Designing a minibinder against ribosome-binding factor A

A binder at this site on ribosome-binding factor A, from the Patescibacteria group, faces a mixed surface. Leucines, isoleucines and a phenylalanine are spread over strands and helices, with lysines and glutamates close by. The chemical problem is to cover nonpolar surface without stripping water from polar groups that then find no partner.

Target sequence: MPYRLAKTNELIKQELGKIIFREEEFGQGILLTILDVKSSVNLRDAAITISVLPSLKGEEVLKQLTARIGFLQHQLNKTLNMHPVPRIRFVLNNTKETSQNLDILLNKLKSEDVHD

Starting minibinder, 94 residues: DEDQIEVLNYILEQLAEYLAEYSRDGGSSRKPSSFDEYQVKSYIKALVSILREHGRYKRIAERFERALNTADPASEAFVKEMAKAIEDLLEELQ

This is the structural model for those sequences.
């Protein structure tokens, strides 16, 4: 049983990421990341945790995904070779990940580059 | 533009991590490549959309877009082109 649950979560993450990349547009400069998939033990439901950048666009992206959830579920059902396929829902990650280390990142990449 | 800087920082950090991981594994990891592939493509797509809003970065945006169209993010050619494009972008952002 643990093997089947872990495999299901991995497959959902893989296939849903592919579906969203091909089928959804969120606007200029918006990035969606699937952070985690947690299926219930009976495989009836799966919570899809997402992160959205910029964070101000989080509710807009969540609203779009929710409005299209029937379509996304249908696409997922077509690609997974299992029965039943868990019913997905999207959960927005409320933890902000702010990169305040642009200068540190730039200095790292400069020091690893040409003429160290 | 503060929002664009936030997105740029995150994407560049993730791409740098991807490149470092790729070099460490020698380019033949058996991780779920289809998800990693589309995540990398999503990073590049968002990056290009930001850069295209600014004419002075148009040539760099075209380089990232070309890398996206190479169709094999796991290839050595893709990784080398991506590393060069990131280096050039960071020099322009100076």

All structures and binding outcomes here are computational predictions, and none comes from an experiment.

At the start, binder helix 1 lies against target L31, L53, P54 and L105. Helix 2 runs past target K18, F21 and E25 to Q28, G29 and L31, and helix 4 touches target L106. Each trial modifies the current lead, the best design so far, and is compared with it.

1. The combination I50N, I86F, L90Y and Q94E is predicted to be very detrimental to binding. In the lead, binder I50 rests on target G29 and binder L90 on target L106, while the other two positions make no lasting contact. Added polarity or bulk may spoil that packing, but the variant cannot be placed reliably, and it is dropped.

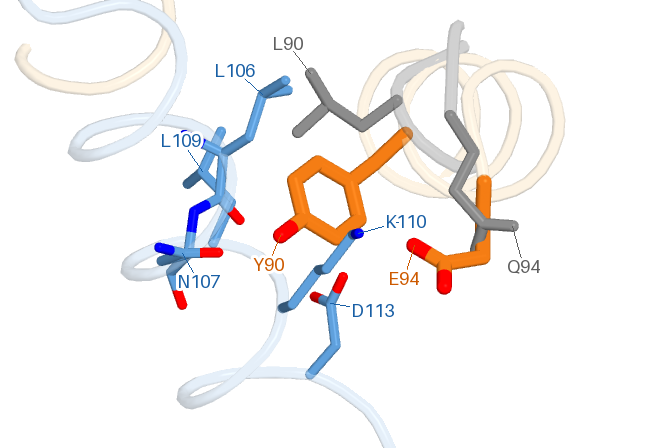
L90Y and Q94E overlaid on the earlier pose near target L106 and K110, with old side chains gray, new ones orange and target residues blue. In every panel, a dashed line is a polar contact in that particular model; the text follows the consensus of the predictions, so the two can differ.

2. Here I5H, Y10Q, S42V and S49W sharply lower predicted binding. Binder Y10, in helix 1, covers target strand residues L31 and L53, and binder S49 hydrogen-bonds to the backbone of target G29. Losing both the aromatic ring and the serine hydroxyl could explain why no convincing complex forms. The starting design remains the lead.

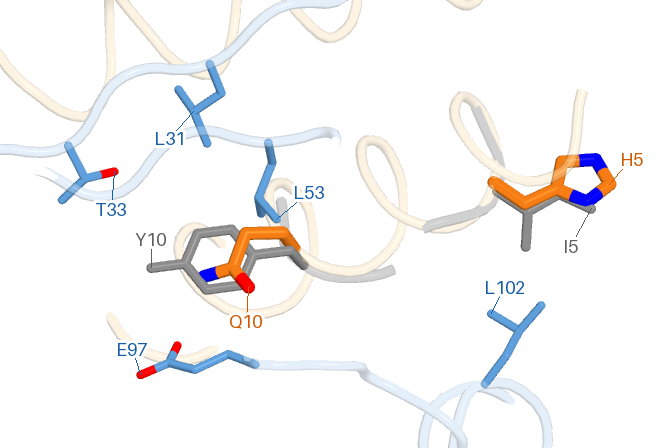
Y10Q and I5H overlaid on the earlier pose, with target L31, L53 and L102.

3. The V7Q, N9F, P32R and Q39E variant is expected to bind far less strongly. Of these binder positions, only V7 is well engaged, against target L53 and P54. Polar glutamine plausibly suits that patch poorly, although the variant's placement is uncertain and any of the substitutions could contribute. None is kept.

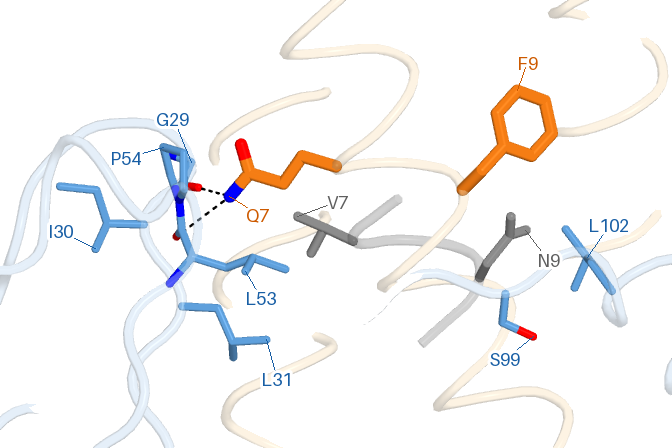
V7Q and N9F beside target L53, P54 and L102.

4. Together, S23R and Y38W leave the binder holding the target more tightly in the model. In helix 2, Y38 lies on target K18 and F21, whereas W38 meets target G17, K18 and I34. The binder shifts, bringing its Y57 onto target L109 and its D36 near the like-charged target E10. The broader indole ring is the likelier cause, since position 23 has no stable contact before or after, but it is not tested alone. This variant becomes the current lead.

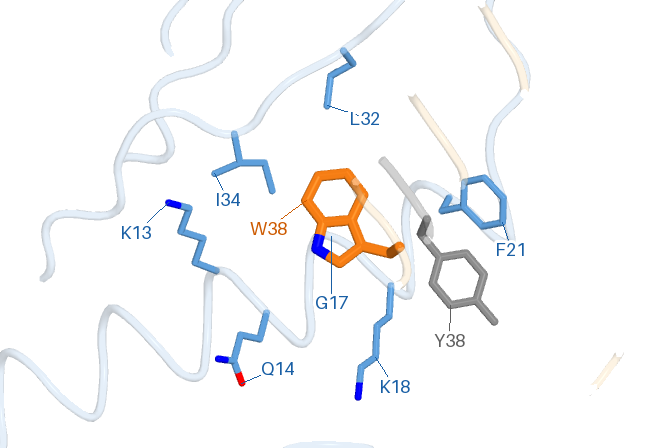
Y38W among target G17, K18, F21 and I34.

5. Following L8V and K45E, predicted binding is greatly reduced, and no dependable complex emerges. Binder L8 only grazes target L109, but K45, in binder helix 2, forms a salt bridge with target E25. Reversing that charge presumably turns attraction into repulsion. The lead is unchanged.

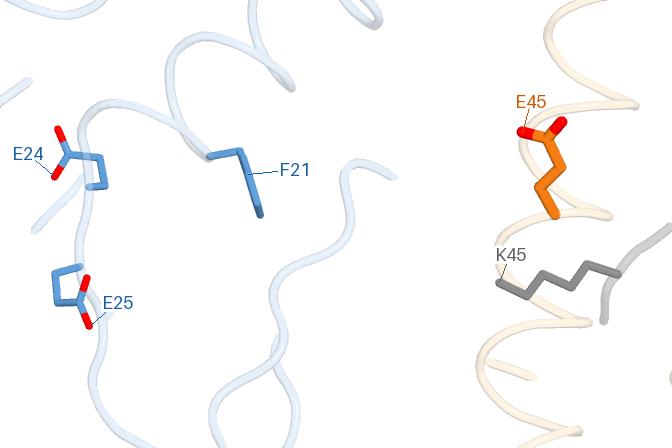
K45E near target F21, E24 and E25.

6. The set I5L, V7Y, N9Y and S49N is computed to be highly detrimental and is discarded. In the lead's helix 1, I5 touches target L106 and K110, V7 target L53 and P54, and N9 target L102 and L106. Tyrosines may crowd this face, and asparagine may disturb the hydrogen bond from binder S49 to target G29, but there is no trustworthy structure to check.

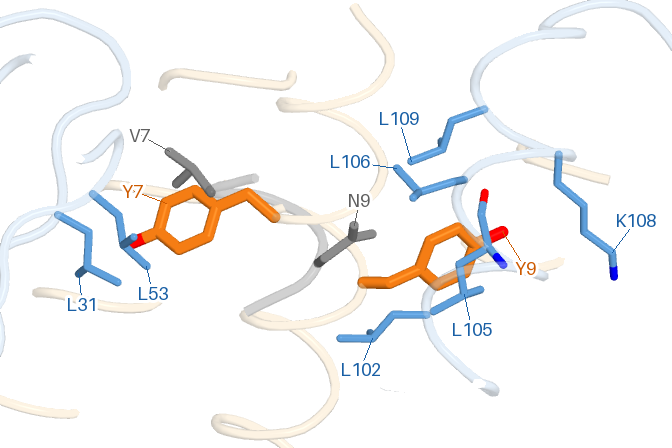
V7Y and N9Y overlaid on the earlier pose, with target L53, L102 and L106.

7. Here W38D and H54Y lower modelled binding steeply, leaving the binder's position unresolved. Binder H54 is a loop residue with no regular partner, so suspicion falls on position 38. A small, charged aspartate is unlikely to replace the ring that covers target G17, K18 and I34. The lead stands.

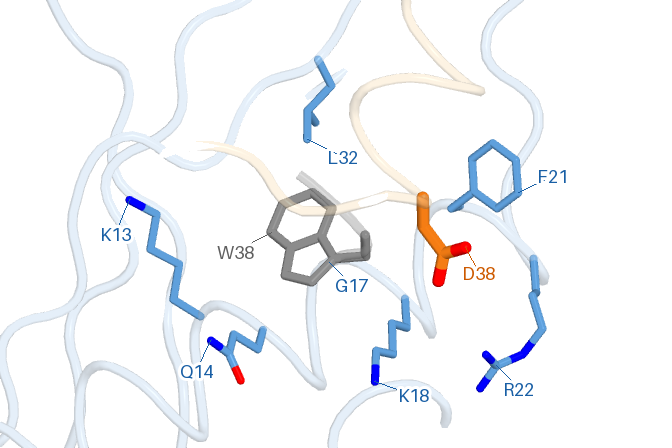
W38D facing target G17, K18 and F21.

8. The S49I variant is predicted to bind much less strongly and has no well-defined bound arrangement. This time a single substitution is responsible. Serine, in binder helix 2, sits against target Q28 and hydrogen-bonds to the target G29 backbone. The isoleucine side chain cannot make that bond and may be too bulky for the loop. Serine stays.

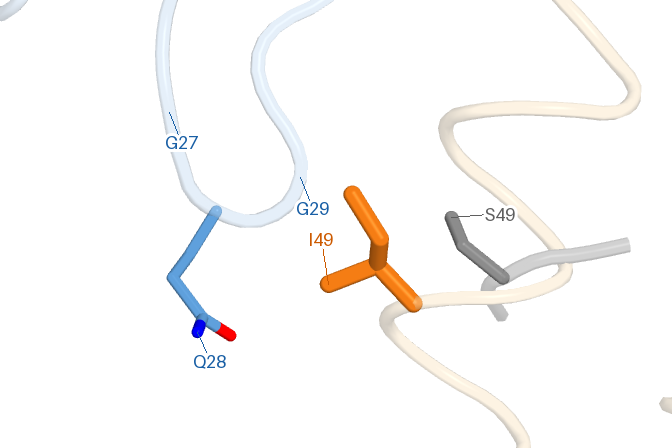
S49I beside target G27, Q28 and G29.

9. In the model, I5L, Y10R, D36V and Y57D leave the binder attached far less tightly, with no clear placement. D36V removes a like charge near target E10, but the variant also puts charges where binder Y10 covers target L31 and L53 and binder Y57 covers target L109. The cost of charge against leucines may outweigh any relief. The set is rejected.

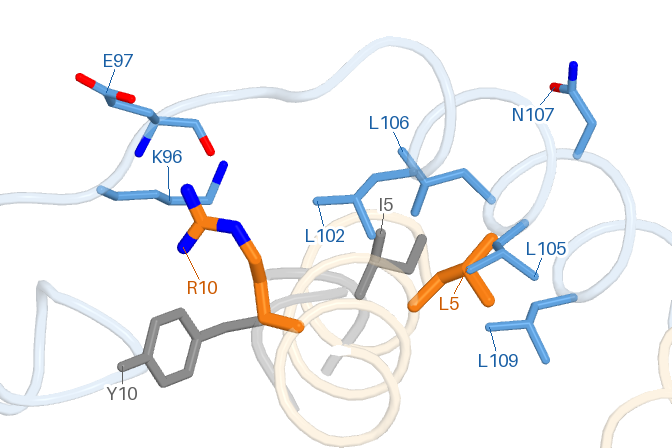
Y10R and I5L overlaid on the earlier pose, with target E97, L102 and L106.

10. Following Q39Y, computed binding is severely reduced. Binder Q39, in helix 2, only brushes the target strand from L31 to I34. There may be no room for a rigid ring here, although the variant gives no reliable complex to confirm this. A light contact need not mean free space, and glutamine is retained.

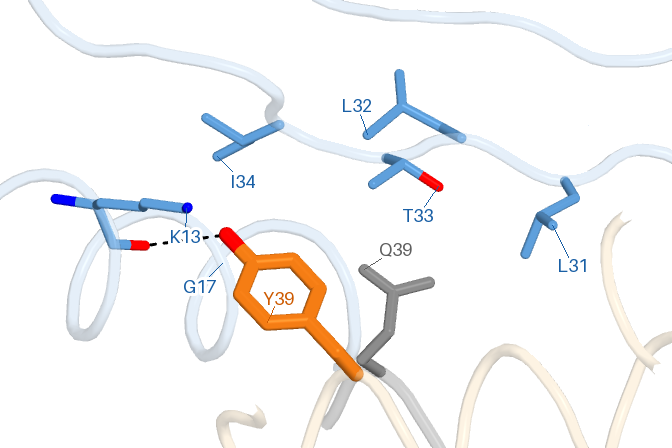
Q39Y alongside target L31, L32, T33 and I34.

11. The pair L12F and R56V is predicted to be roughly neutral. In binder helix 1, L12 touches target L105, and F12 also reaches target L102. However, V56 gives up a faint contact with target E112 and D113, and binder Y57 leaves target L109 as the pose shifts. Gains and losses may cancel, and the lead stays.

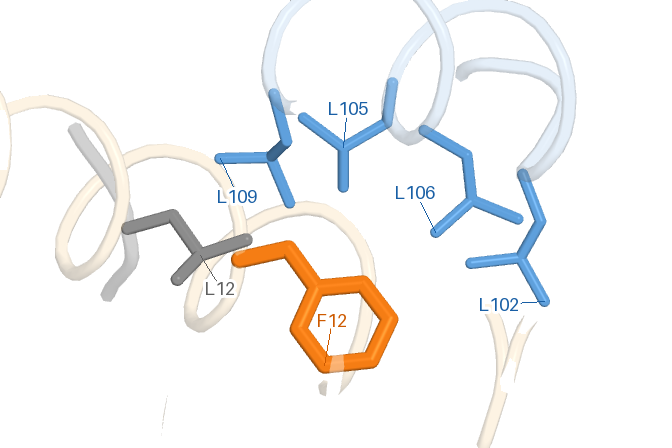
L12F among target L102, L105, L106 and L109.

12. Here I5V and L93I keep predicted binding about steady. Binder position 5 loses target L106 and K110, and position 93, in helix 4, loses target L105 and L109. The binder moves, and its Y57 also parts from target L109. These contacts appear dispensable, but neither substitution is adopted.

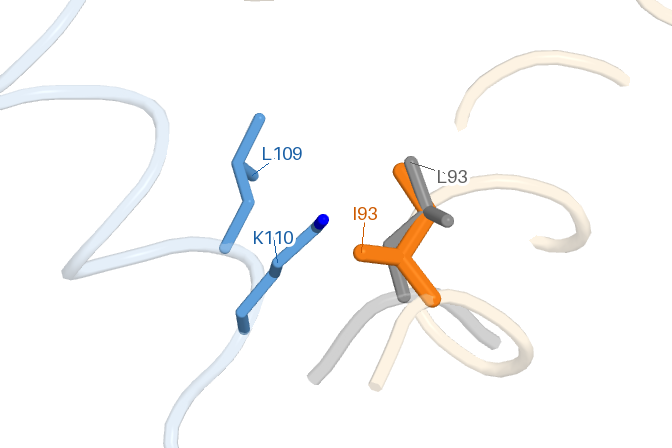
L93I near target L109 and K110, with the old binder overlaid on the new pose.

13. The A20L variant is expected to bind more strongly. Alanine, in binder helix 1, has no lasting contact, whereas leucine reaches target K108 and L109, plausibly burying more nonpolar surface. The pose adjusts: binder E13 gains packing against target L102 and L105 and a hydrogen bond to the target N101 backbone, while binder W38 and Y57 release target I34 and L109, respectively. A20L is carried forward.

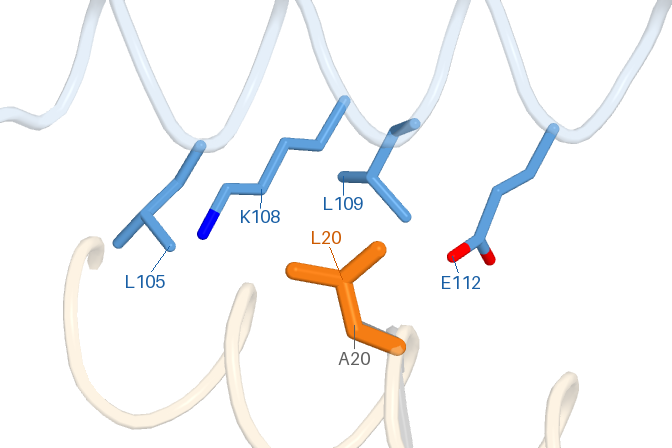
A20L near target K108 and L109, with the old binder overlaid on the new pose.

14. By prediction, A16I and S42N leave the binder holding less tightly. Binder I16 adds target L109 to alanine's contact with target L105. Binder N42 meets target F21 and hydrogen-bonds to the target L32 backbone, where serine hardly touches. Meanwhile, binder L12 loses target L102 and binder R23 loses target L109. Those losses, or the cost of burying an amide, may outweigh the gains. The pair is set aside.

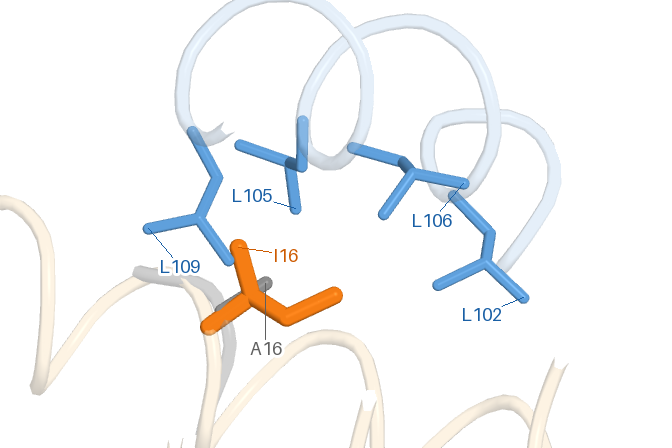
A16I facing target L102, L105, L106 and L109.

15. Following N9R, E13A, K41L and E53Q, modelled binding is enhanced. Binder R9 skims target L102 and D103, binder Q53 skims target Q28, and binder L41 keeps lysine's contact with target F21. E13A surrenders hydrogen bonds to target S99, Q100 and N101, along with most of its packing, so the contacts do not readily explain the gain. Leucine may suit the phenyl ring better, or less charge may be buried. All four enter the current lead.

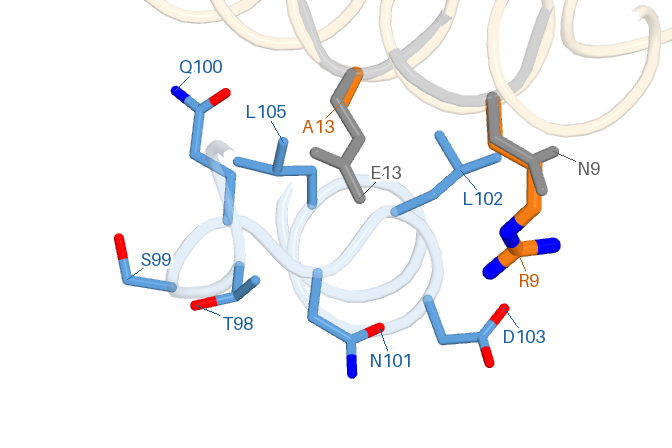
E13A and N9R near target S99, Q100, N101, L102 and D103.

16. The set Q14T, L19M, L41F and Q94V is expected to be strongly detrimental. Binder M19 has less contact with target L109 than leucine does, and binder F41 still meets target F21. Binder T14 and V94 have no stable partners, while binder Y43 gains a hydrogen bond to target T33. Poorer fit at position 19 or 41 is possible, but these modest changes hardly explain so large a loss. The lead is kept.

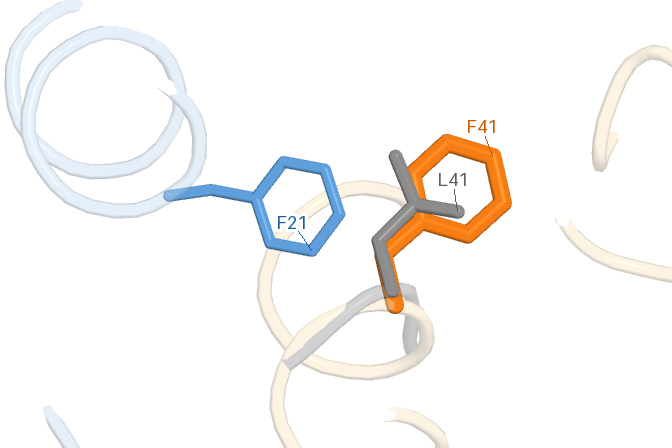
L41F beside target F21.

17. Here E87I lowers predicted binding. In binder helix 4, it trades a like charge near target D113 for packing against target K110. Elsewhere, binder E6 loses its salt bridge with target K96, binder R23 leaves target L109, and binder D36 approaches target E10. These distant costs may exceed the local benefit, and glutamate stays.

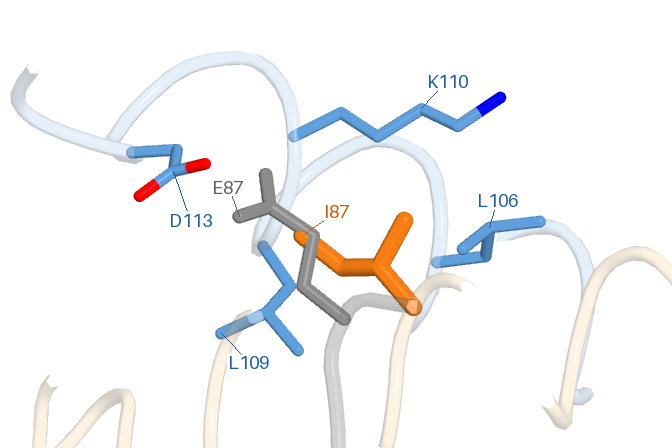
E87I near target K110 and D113, with the old binder overlaid on the new pose.

18. The A16I, E37K, A46V and M82L variant is predicted to bind more strongly and becomes the lead. Binder position 16 extends its reach from target L105 to L106 and L109, and position 46 from target L31 to G29 and I30. Binder K37 and L82 make no consistent contact, and binder L12 and R23 again lose target L102 and L109. Fuller nonpolar packing may explain the gain, but A16I also appears in trial 14, so it cannot be credited alone.

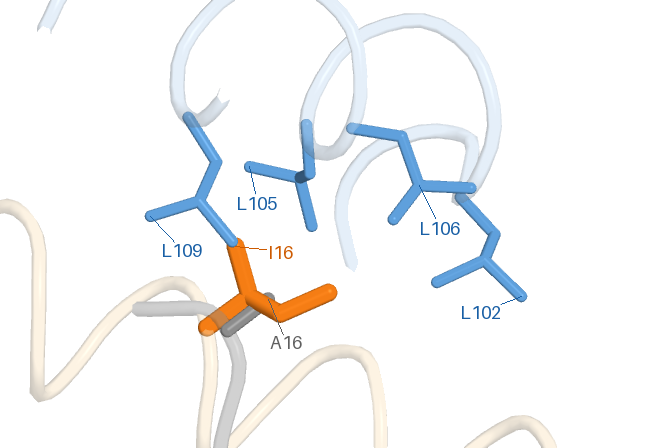
A16I with target L105, L106 and L109.

The best design overall is that of trial 18, with a confidently modelled interface and far better predicted binding than the start. It carries N9R, E13A, A16I, A20L, S23R, E37K, Y38W, K41L, A46V, E53Q and M82L.

Final sequence: DEDQIEVLRYILAQLIEYLLEYRRDGGSSRKPSSFDKWQVLSYIKVLVSILRQHGRYKRIAERFERALNTADPASEAFVKELAKAIEDLLEELQ

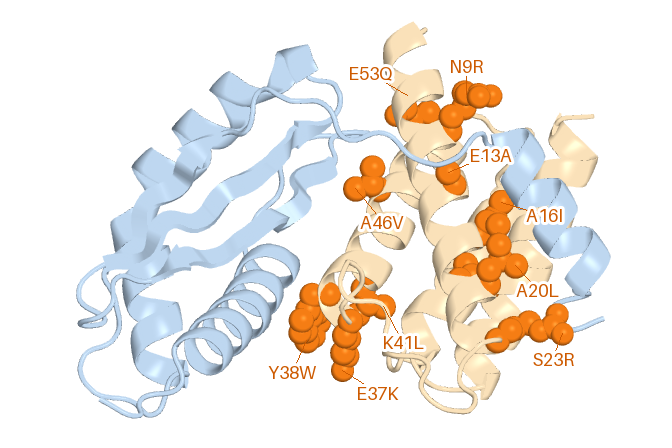
The final complex, with the target pale blue, the binder pale orange and side chains that differ from the start as orange spheres.

The predictions favor nonpolar cover over three parts of this target. Binder V7, Y10, Y43 and V46 supply compact aliphatic and aromatic surface for the patch around target L31, L53 and P54. A broad ring at binder position 38 and leucine at 41 suit target G17, K18 and F21. Aliphatic side chains at binder positions 16, 20 and 90 meet the target helix bearing L105, L106 and L109, with leucine at 20 the one gain shown in isolation.

The favored polar contacts are a small hydrogen-bonding serine at binder position 49, for the target G29 backbone, and probably a positive charge at 45, for target E25. The predictions argue against isoleucine at binder position 49, tyrosine at 39 and isoleucine at 87. Less directly, they disfavor charge at 10 or 38 and an acid at 45. An added contact is best judged together with what it displaces elsewhere in the interface.